Side-chain replacements in a helical minibinder

The target is a winged helix DNA-binding domain-containing protein from Actinomycetes.

Target sequence: MTTKSGAPDPDVLEPDEAFGTLPKLKLAAFLAGCAEAEFGTVAETCAIAGPTLSKAATALEEAGYVRIRKGHVGRRPRTWLSLTAEGRTAFDRHLAALARLTEAGRAQAENVQQ

Starting binder sequence: SFRAFAAVLYRRLERHSGLKSERQKRAYRRAKEILDREEPRERTEGLSELEAEVIAAELLALMAKVIQ

Computed backbone of the complex, before any changes:
Amino acid sequence: MTTKSGAPDPDVLEPDEAFGTLPKLKLAAFLAGCAEAEFGTVAETCAIAGPTLSKAATALEEAGYVRIRKGHVGRRPRTWLSLTAEGRTAFDRHLAALARLTEAGRAQAENVQQ
Amino acid sequence: SFRAFAAVLYRRLERHSGLKSERQKRAYRRAKEILDREEPRERTEGLSELEAEVIAAELLALMAKVIQ
């Protein structure tokens, strides 16, 4: 009877649940590629409806992973999104956990070929 | 699905000739290798989805650099 505790080996790293939905993953991944991005650019490129993107951004902001900045371009209000330092670290770890799972699974599949 | 989204991103990046950094080129090559791979049959369907998730994230980050 093995219960999962909060500190497994790297080979059993769990993905961070904060990135566990498609909109949250897309948002974090896009922001990982830039210093800051305007809300409309993220919505269009990631194919996320505006209300859905707003909810994902708020959820990641509450987790401390995203910063939401409000401002203007001319007289039009604009919203910018960025990953915090903690968010960048957390997302890098999330992808590393996924990548290690795929690498471990492929190695086992190759060993079965014997 | 992540695999379908990754394929869309890959095709968009294929039309861009402005990849500059070696890290960007490496991420692009890795994505091509995985997307071109024949799918194994047995119990690798979950692995294929995990790989597609990682690739989609890497391609999306790359897209963000290209369009900014």

All structures and binding outcomes described here were computed, and none was measured in an experiment.

The first variant combined R12→N and K65→L. Binder R12, in helix 1, grazed target T45, while K65, in helix 3, lay against target G33. Computed binding went down sharply, and the starting design remained the incumbent. The variant could not be placed reliably on the target. Each replacement removed a positive charge, but their effects could not be separated.

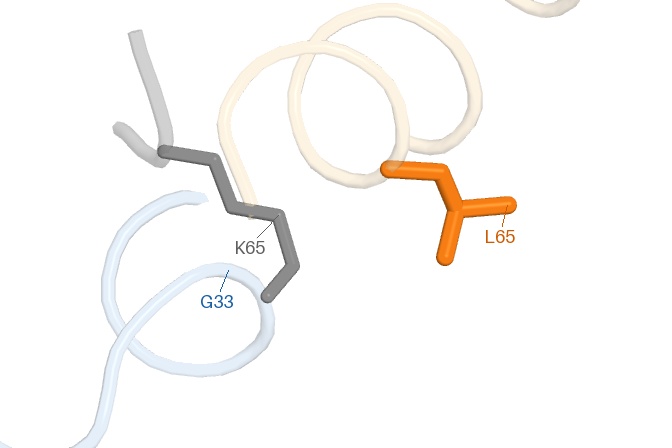
K65→L near target G33, with the variant laid onto the earlier design's pose, the old side chain gray, the new one orange and the target blue. These views use one predicted model apiece and draw its polar contacts as dashes; some don't hold up in repeat predictions, and the text doesn't count them.

E53→L changed a helix 3 glutamate that rested on target L25 and L98. The replacement was predicted to be beneficial, and this variant became the incumbent. L53 kept only the contact with L25, which binder F2 stopped touching. The gain probably came from putting a nonpolar side chain against leucine, where a carboxylate would be partly shielded from water without a charged partner.

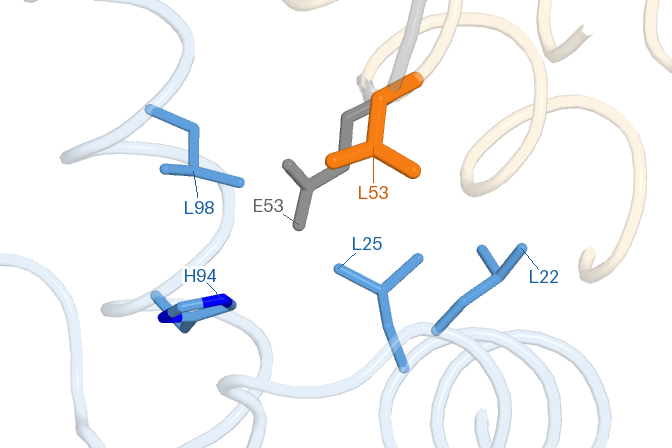
E53→L with target L22, L25, H94 and L98.

R12→Q was paired with L60→G. Binder R12 brushed target T45, and L60, in helix 3, sat among target K26, A29, F30 and C46. The pair was predicted to be strongly deleterious, and no dependable binding arrangement emerged. Glycine would leave that largely nonpolar site empty and loosen the helix, although R12→Q may also have contributed.

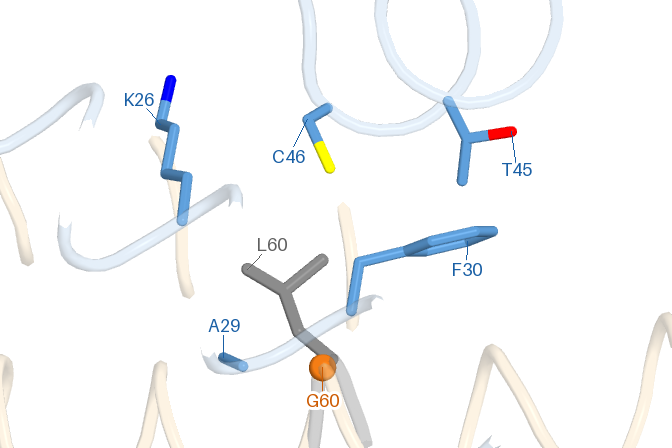
L60→G with target K26, A29, F30, T45 and C46.

Q68→N shortened the binder's C-terminal residue, which lay against target C34. The change was predicted to be neutral and was not kept. N68 still reached C34, and binder L50 picked up a contact with target L101. Either amide seemed to serve at this end of the chain.

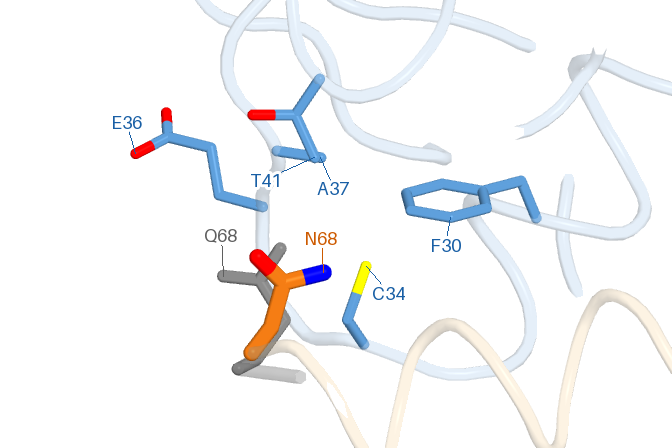
Q68→N with target F30, C34, E36, A37 and T41.

Another variant joined T44→E to Q68→N. Binder T44, in helix 2, had no lasting contact with the target, and Q68 touched target C34. Computed binding stayed about level, so the incumbent stood. N68 retained C34, and the new binder E44 formed a salt bridge with target R106. An exposed ion pair often gains little over leaving both charges in water, which may explain the result.

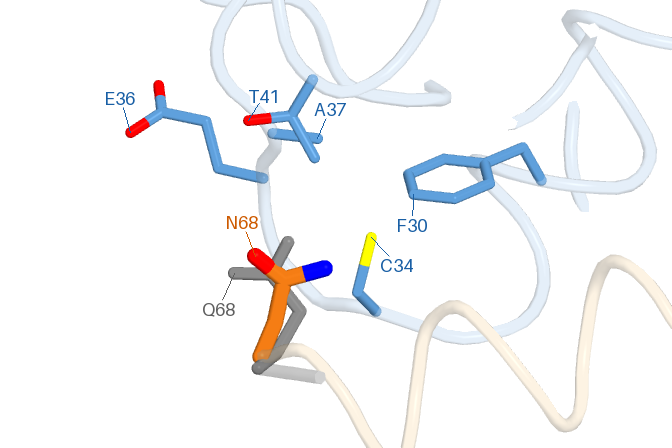
Q68→N with target F30, C34, E36, A37 and T41.

F2→Y and L60→Y introduced tyrosines into helices 1 and 3. Binder F2 had rested on target L22, and L60 on target K26, A29, F30 and C46. Computed binding went down steeply, and the complex could no longer be modelled with confidence. Tyrosine may have been too bulky and polar for the site around position 60, though the added hydroxyl at position 2 could not be ruled out.

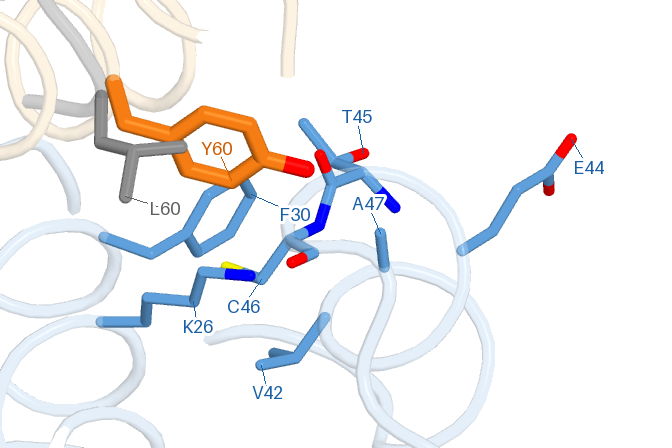
L60→Y laid onto the earlier design's pose, with target K26, F30, V42, E44, T45, C46 and A47.

P40→K was then combined with Q68→N. Binder P40, in helix 2, made no regular contact with the target, while Q68 met target C34. Computed binding went up by a large margin, and both replacements entered the incumbent. K40 also stayed clear of the target, and N68 kept C34. Elsewhere, binder R12 gained a salt bridge with target E44 and a hydrogen bond to T45, and binder L50 reached target L101. Binder F2 left target L22, binder F5 left target C46, and binder R37 was no longer close to the like charge of target R106.

Since Q68→N alone had been neutral, P40→K was the likely cause, by itself or in concert with it. Proline cannot donate a backbone hydrogen bond, so removing it may have steadied helix 2 and adjusted how the whole binder sat.

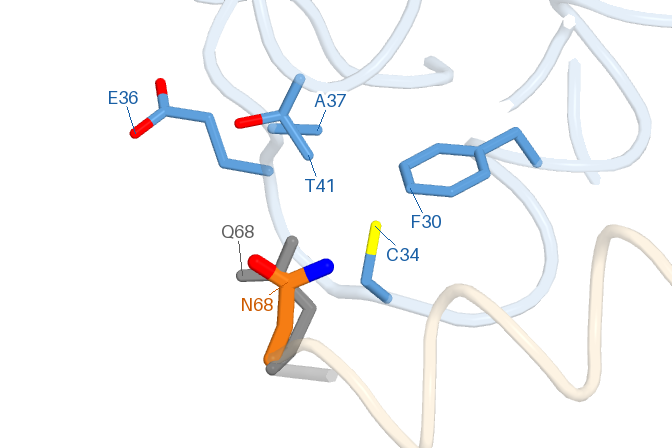
Q68→N with target F30, C34, E36, A37 and T41.

M63→F and K65→Y altered helix 3, where binder M63 touched target T45 and K65 touched target G33. Together they were predicted to be highly deleterious, leaving the binder's position uncertain. Rigid rings may have fitted poorly where flexible chains had been, but neither replacement was tested alone.

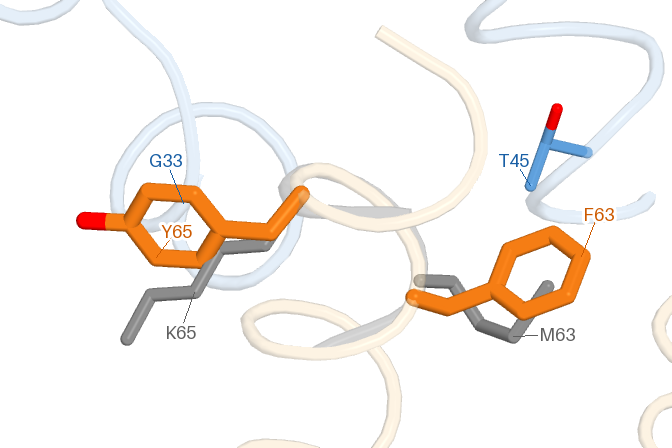
M63→F and K65→Y with target G33 and T45.

E51→S came with L60→G. Binder E51, in helix 3, lay on target T102 and formed a salt bridge with R106, while L60 occupied the site beside target F30. Computed binding went far down, with no trustworthy model of the complex. Serine could not supply the charge, nor glycine the nonpolar bulk, so either loss might have been responsible.

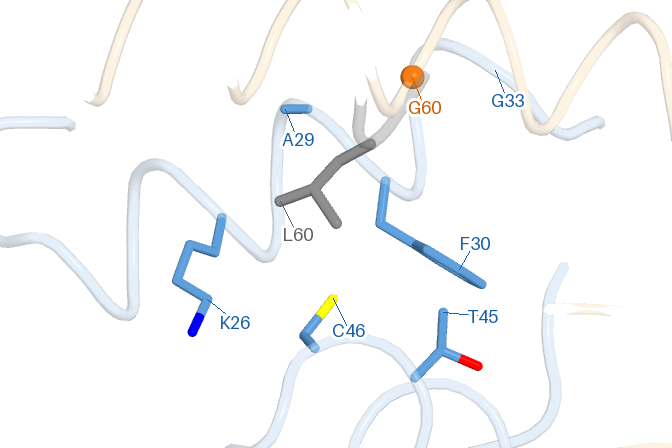
L60→G with target K26, A29, F30, G33, T45 and C46.

The same positions received E51→T and L60→W, replacing the glutamate paired with target R106 and the leucine beside target F30. This combination was predicted to be severely deleterious, and no clear binding mode was found. Threonine lacked the negative charge, and tryptophan probably needed more room than the site offered.

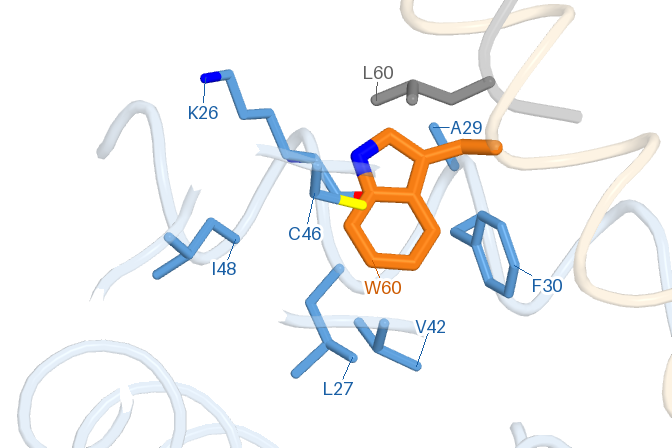
L60→W laid onto the earlier design's pose, with target K26, L27, A29, F30, V42, C46 and I48.

A64→M lengthened a helix 3 residue that nestled against target F30, G33 and C34. This single replacement sent computed binding down sharply and left the binder without a reliable placement. Glycine has no side chain, so target G33 lets another helix approach closely. Alanine suited that narrow gap, whereas methionine would probably force the surfaces apart.

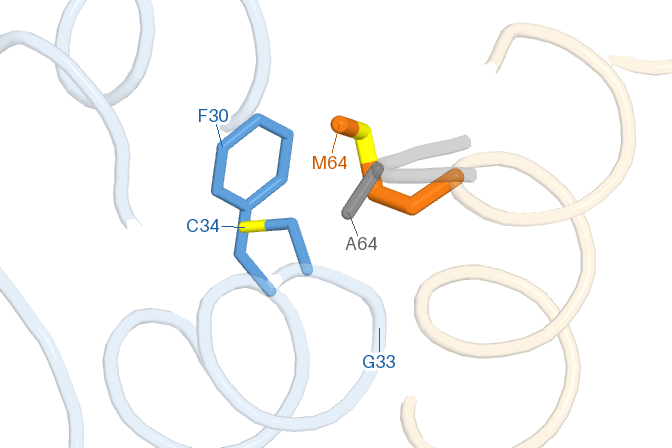
A64→M with target F30, G33 and C34.

In the variant with E51→P and K65→L, the binder's original residues had contacted target T102 and R106, and target G33, respectively. Computed binding went down heavily. P51 still touched T102 but could not form the salt bridge, and the backbone of L65 hydrogen-bonded to that of G33. Binder F2 regained target L22, while binder R12 lost its bonds to target E44 and T45. The missing ion pair and a proline in helix 3 were plausible causes, though K65→L may have shared the cost.

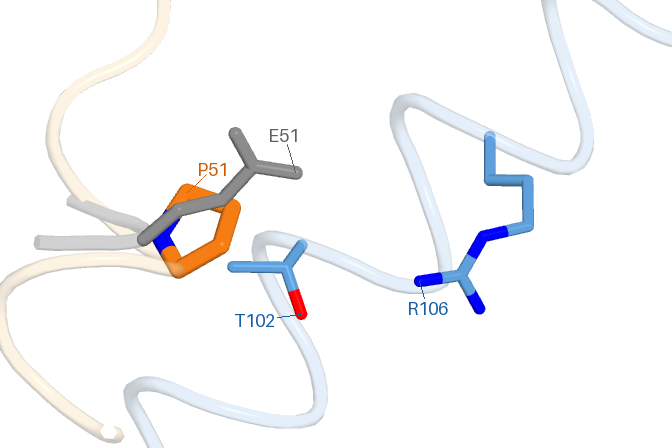
E51→P with target T102 and R106.

L53→I and L60→F exchanged helix 3 leucines, the former lying on target L25 and the latter among target K26, A29, F30 and C46. The pair was predicted to be strongly deleterious, and the resulting complex was too uncertain to interpret. Both new residues were hydrophobic, suggesting that shape mattered: isoleucine branches next to the backbone, and phenylalanine is larger and flatter than leucine.

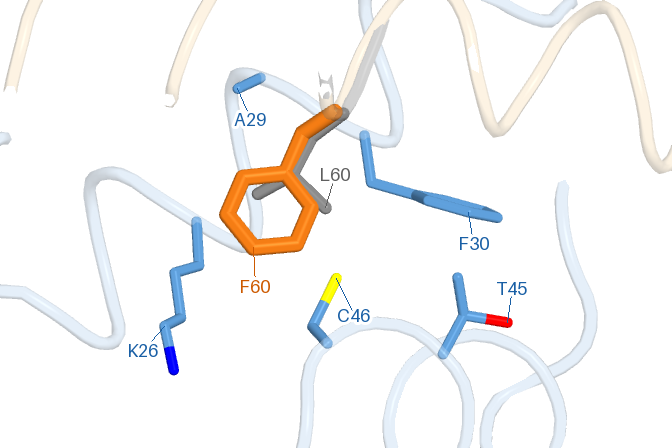
L60→F with target K26, A29, F30, T45 and C46.

V8→R accompanied A56→I. Binder V8, in helix 1, only skimmed target E44, T45 and A47, and A56, in helix 3, had no persistent target contact. Computed binding went up, and both replacements were carried into the incumbent. R8 hydrogen-bonded to the backbone of E44 and lay against A47, while I56 just reached target K26. Binder R12 gave up its bonds to target E44 and T45. Arginine's reach and isoleucine's added nonpolar surface could each have helped, and the credit could not be divided.

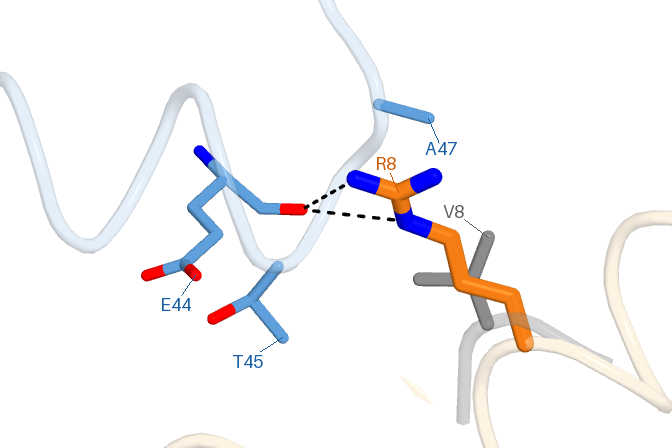
V8→R with target E44, T45 and A47.

A61→N placed an amide in helix 3, where alanine lightly touched target A29, F30 and G33. The replacement was predicted to be neutral and was set aside. N61 brushed the same residues and also target A32, while binder F5 lost target K26 and binder L60 lost target A29. The position apparently had room for asparagine but gained little from it.

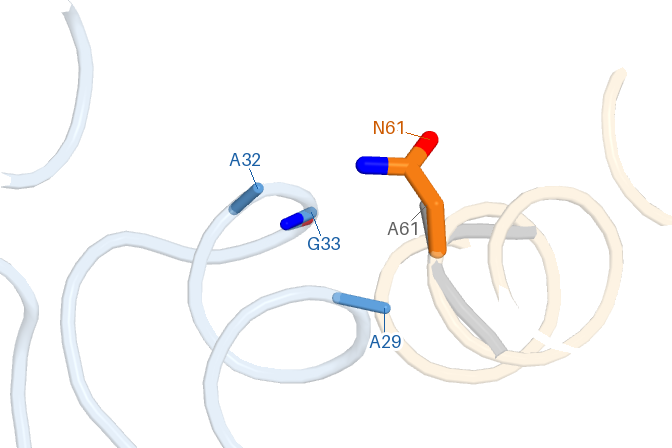
A61→N with target A29, A32 and G33.

A57→L and I67→N changed helix 3 residues that rested on target L95 and T45, respectively. Computed binding went down greatly, and the binder found no convincing position. Leucine may have crowded a space suited to alanine, or asparagine may have weakened a nonpolar contact.

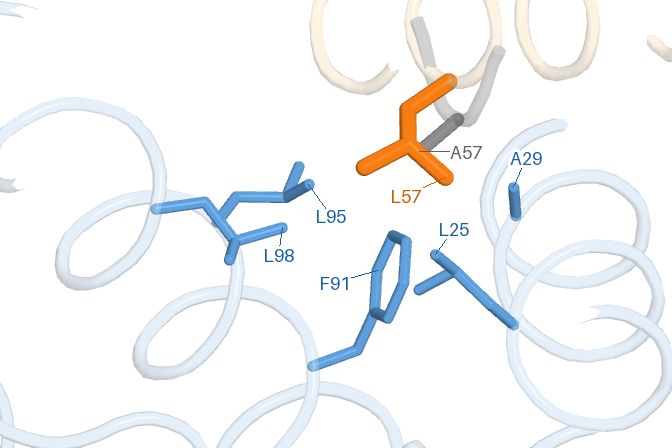
A57→L with target L25, A29, F91, L95 and L98.

E38→D shortened a helix 2 residue that had no sustained contact with the target. It was predicted to be strongly deleterious. D38 likewise stayed away from the target, yet binder R12 and R15 gained salt bridges with target E44, and R12 also hydrogen-bonded to target T45. These contacts did not explain the loss. Aspartate favors helices less than glutamate does, so the cost may have arisen within the binder.

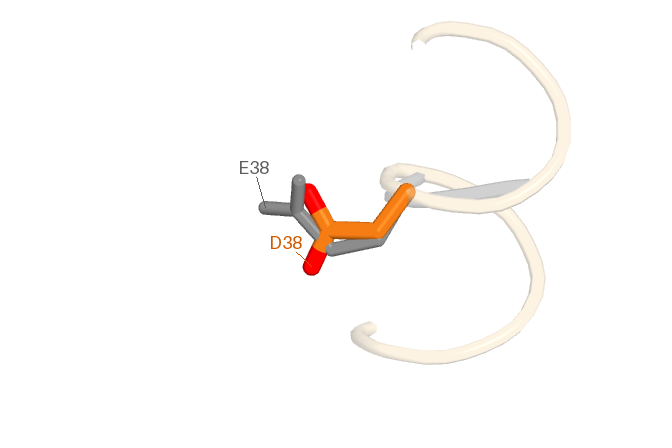
E38→D, with no target residue near enough to be drawn.

R23→K was made together with A64→V. Binder R23, in helix 2, made glancing contact with target G33, and A64 fitted against target F30, G33 and C34. Computed binding went down steeply, and no arrangement on the target was well supported. Given the earlier methionine result, crowding at position 64 was the likelier cause, although R23→K was never isolated.

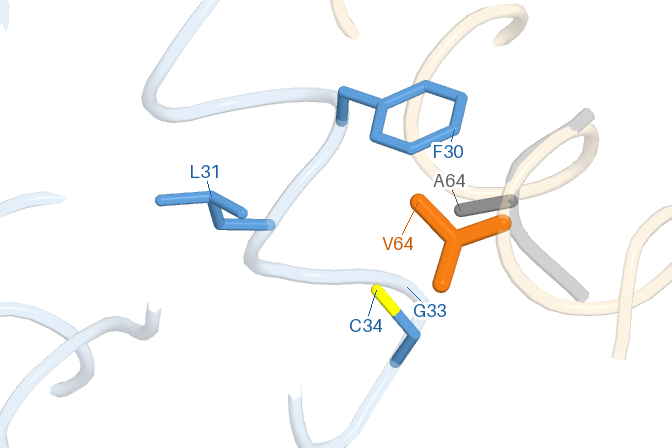
A64→V laid onto the earlier design's pose, with target F30, L31, G33 and C34.

K65→R exchanged one basic residue for another where helix 3 met target G33. The prediction was neutral, and the incumbent was retained. R65 kept that contact, and binder R15 gained a salt bridge with target E44. A long, positively charged side chain of either kind seemed acceptable here.

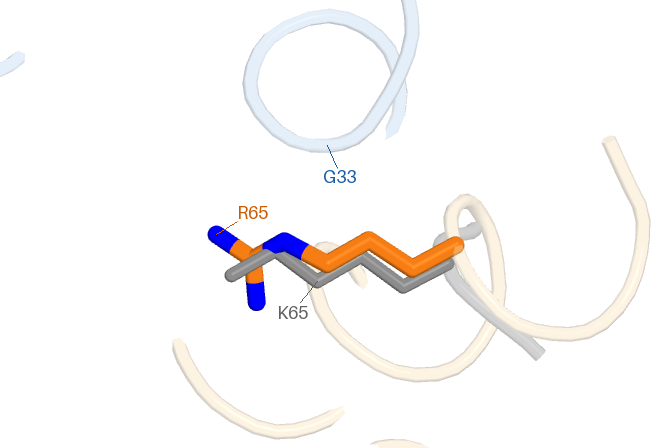
K65→R with target G33.

The best design overall carried V8→R, P40→K, E53→L, A56→I and Q68→N. Its computed binding was far above that of the starting design, and its interface was predicted with confidence.

Final binder sequence: SFRAFAARLYRRLERHSGLKSERQKRAYRRAKEILDREEKRERTEGLSELEALVIIAELLALMAKVIN

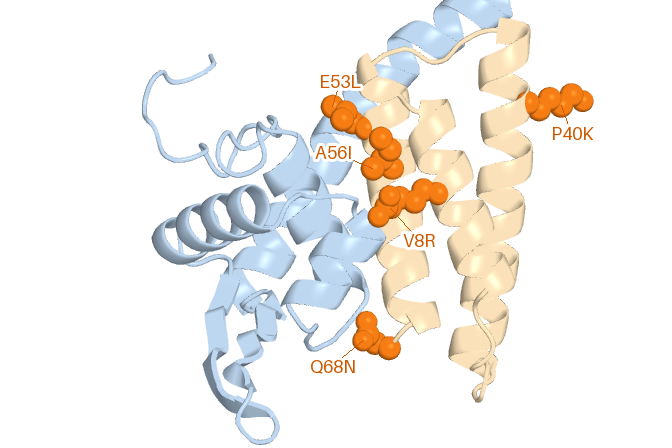
The whole final complex, with the target pale blue, the binder pale orange and the side chains that differ from the start as orange spheres.

For this target, the predictions favored a closely fitted, mostly nonpolar face on binder helix 3. Binder L50, L53, V54 and A57 covered the patch formed by target L25, L95, L98, L101 and T102, with leucine preferred to glutamate at position 53. Binder L60 filled the site among target K26, A29, F30 and C46, and A64 allowed a close approach to target F30, G33 and C34. Binder M63 and I67 lay on target T45, position 65 accepted lysine or arginine, and position 68 accepted either amide. At the edges, binder F5 rested on target K26, binder R8 reached the backbone of target E44, and binder E45 and E51 paired with target R106, although binder R41 remained near that like charge.

The predictions argued most directly against enlarging binder A64 or shortening binder E38. They also disfavored glycine or aromatic rings at position 60 and loss of the charge at position 51, though those replacements always came with a second one. Extra salt bridges were no guarantee of better computed binding, and the preference for variants with glutamate at 38 and lysine at 40 suggested that a well-formed helix 2 mattered even where it did not touch the target.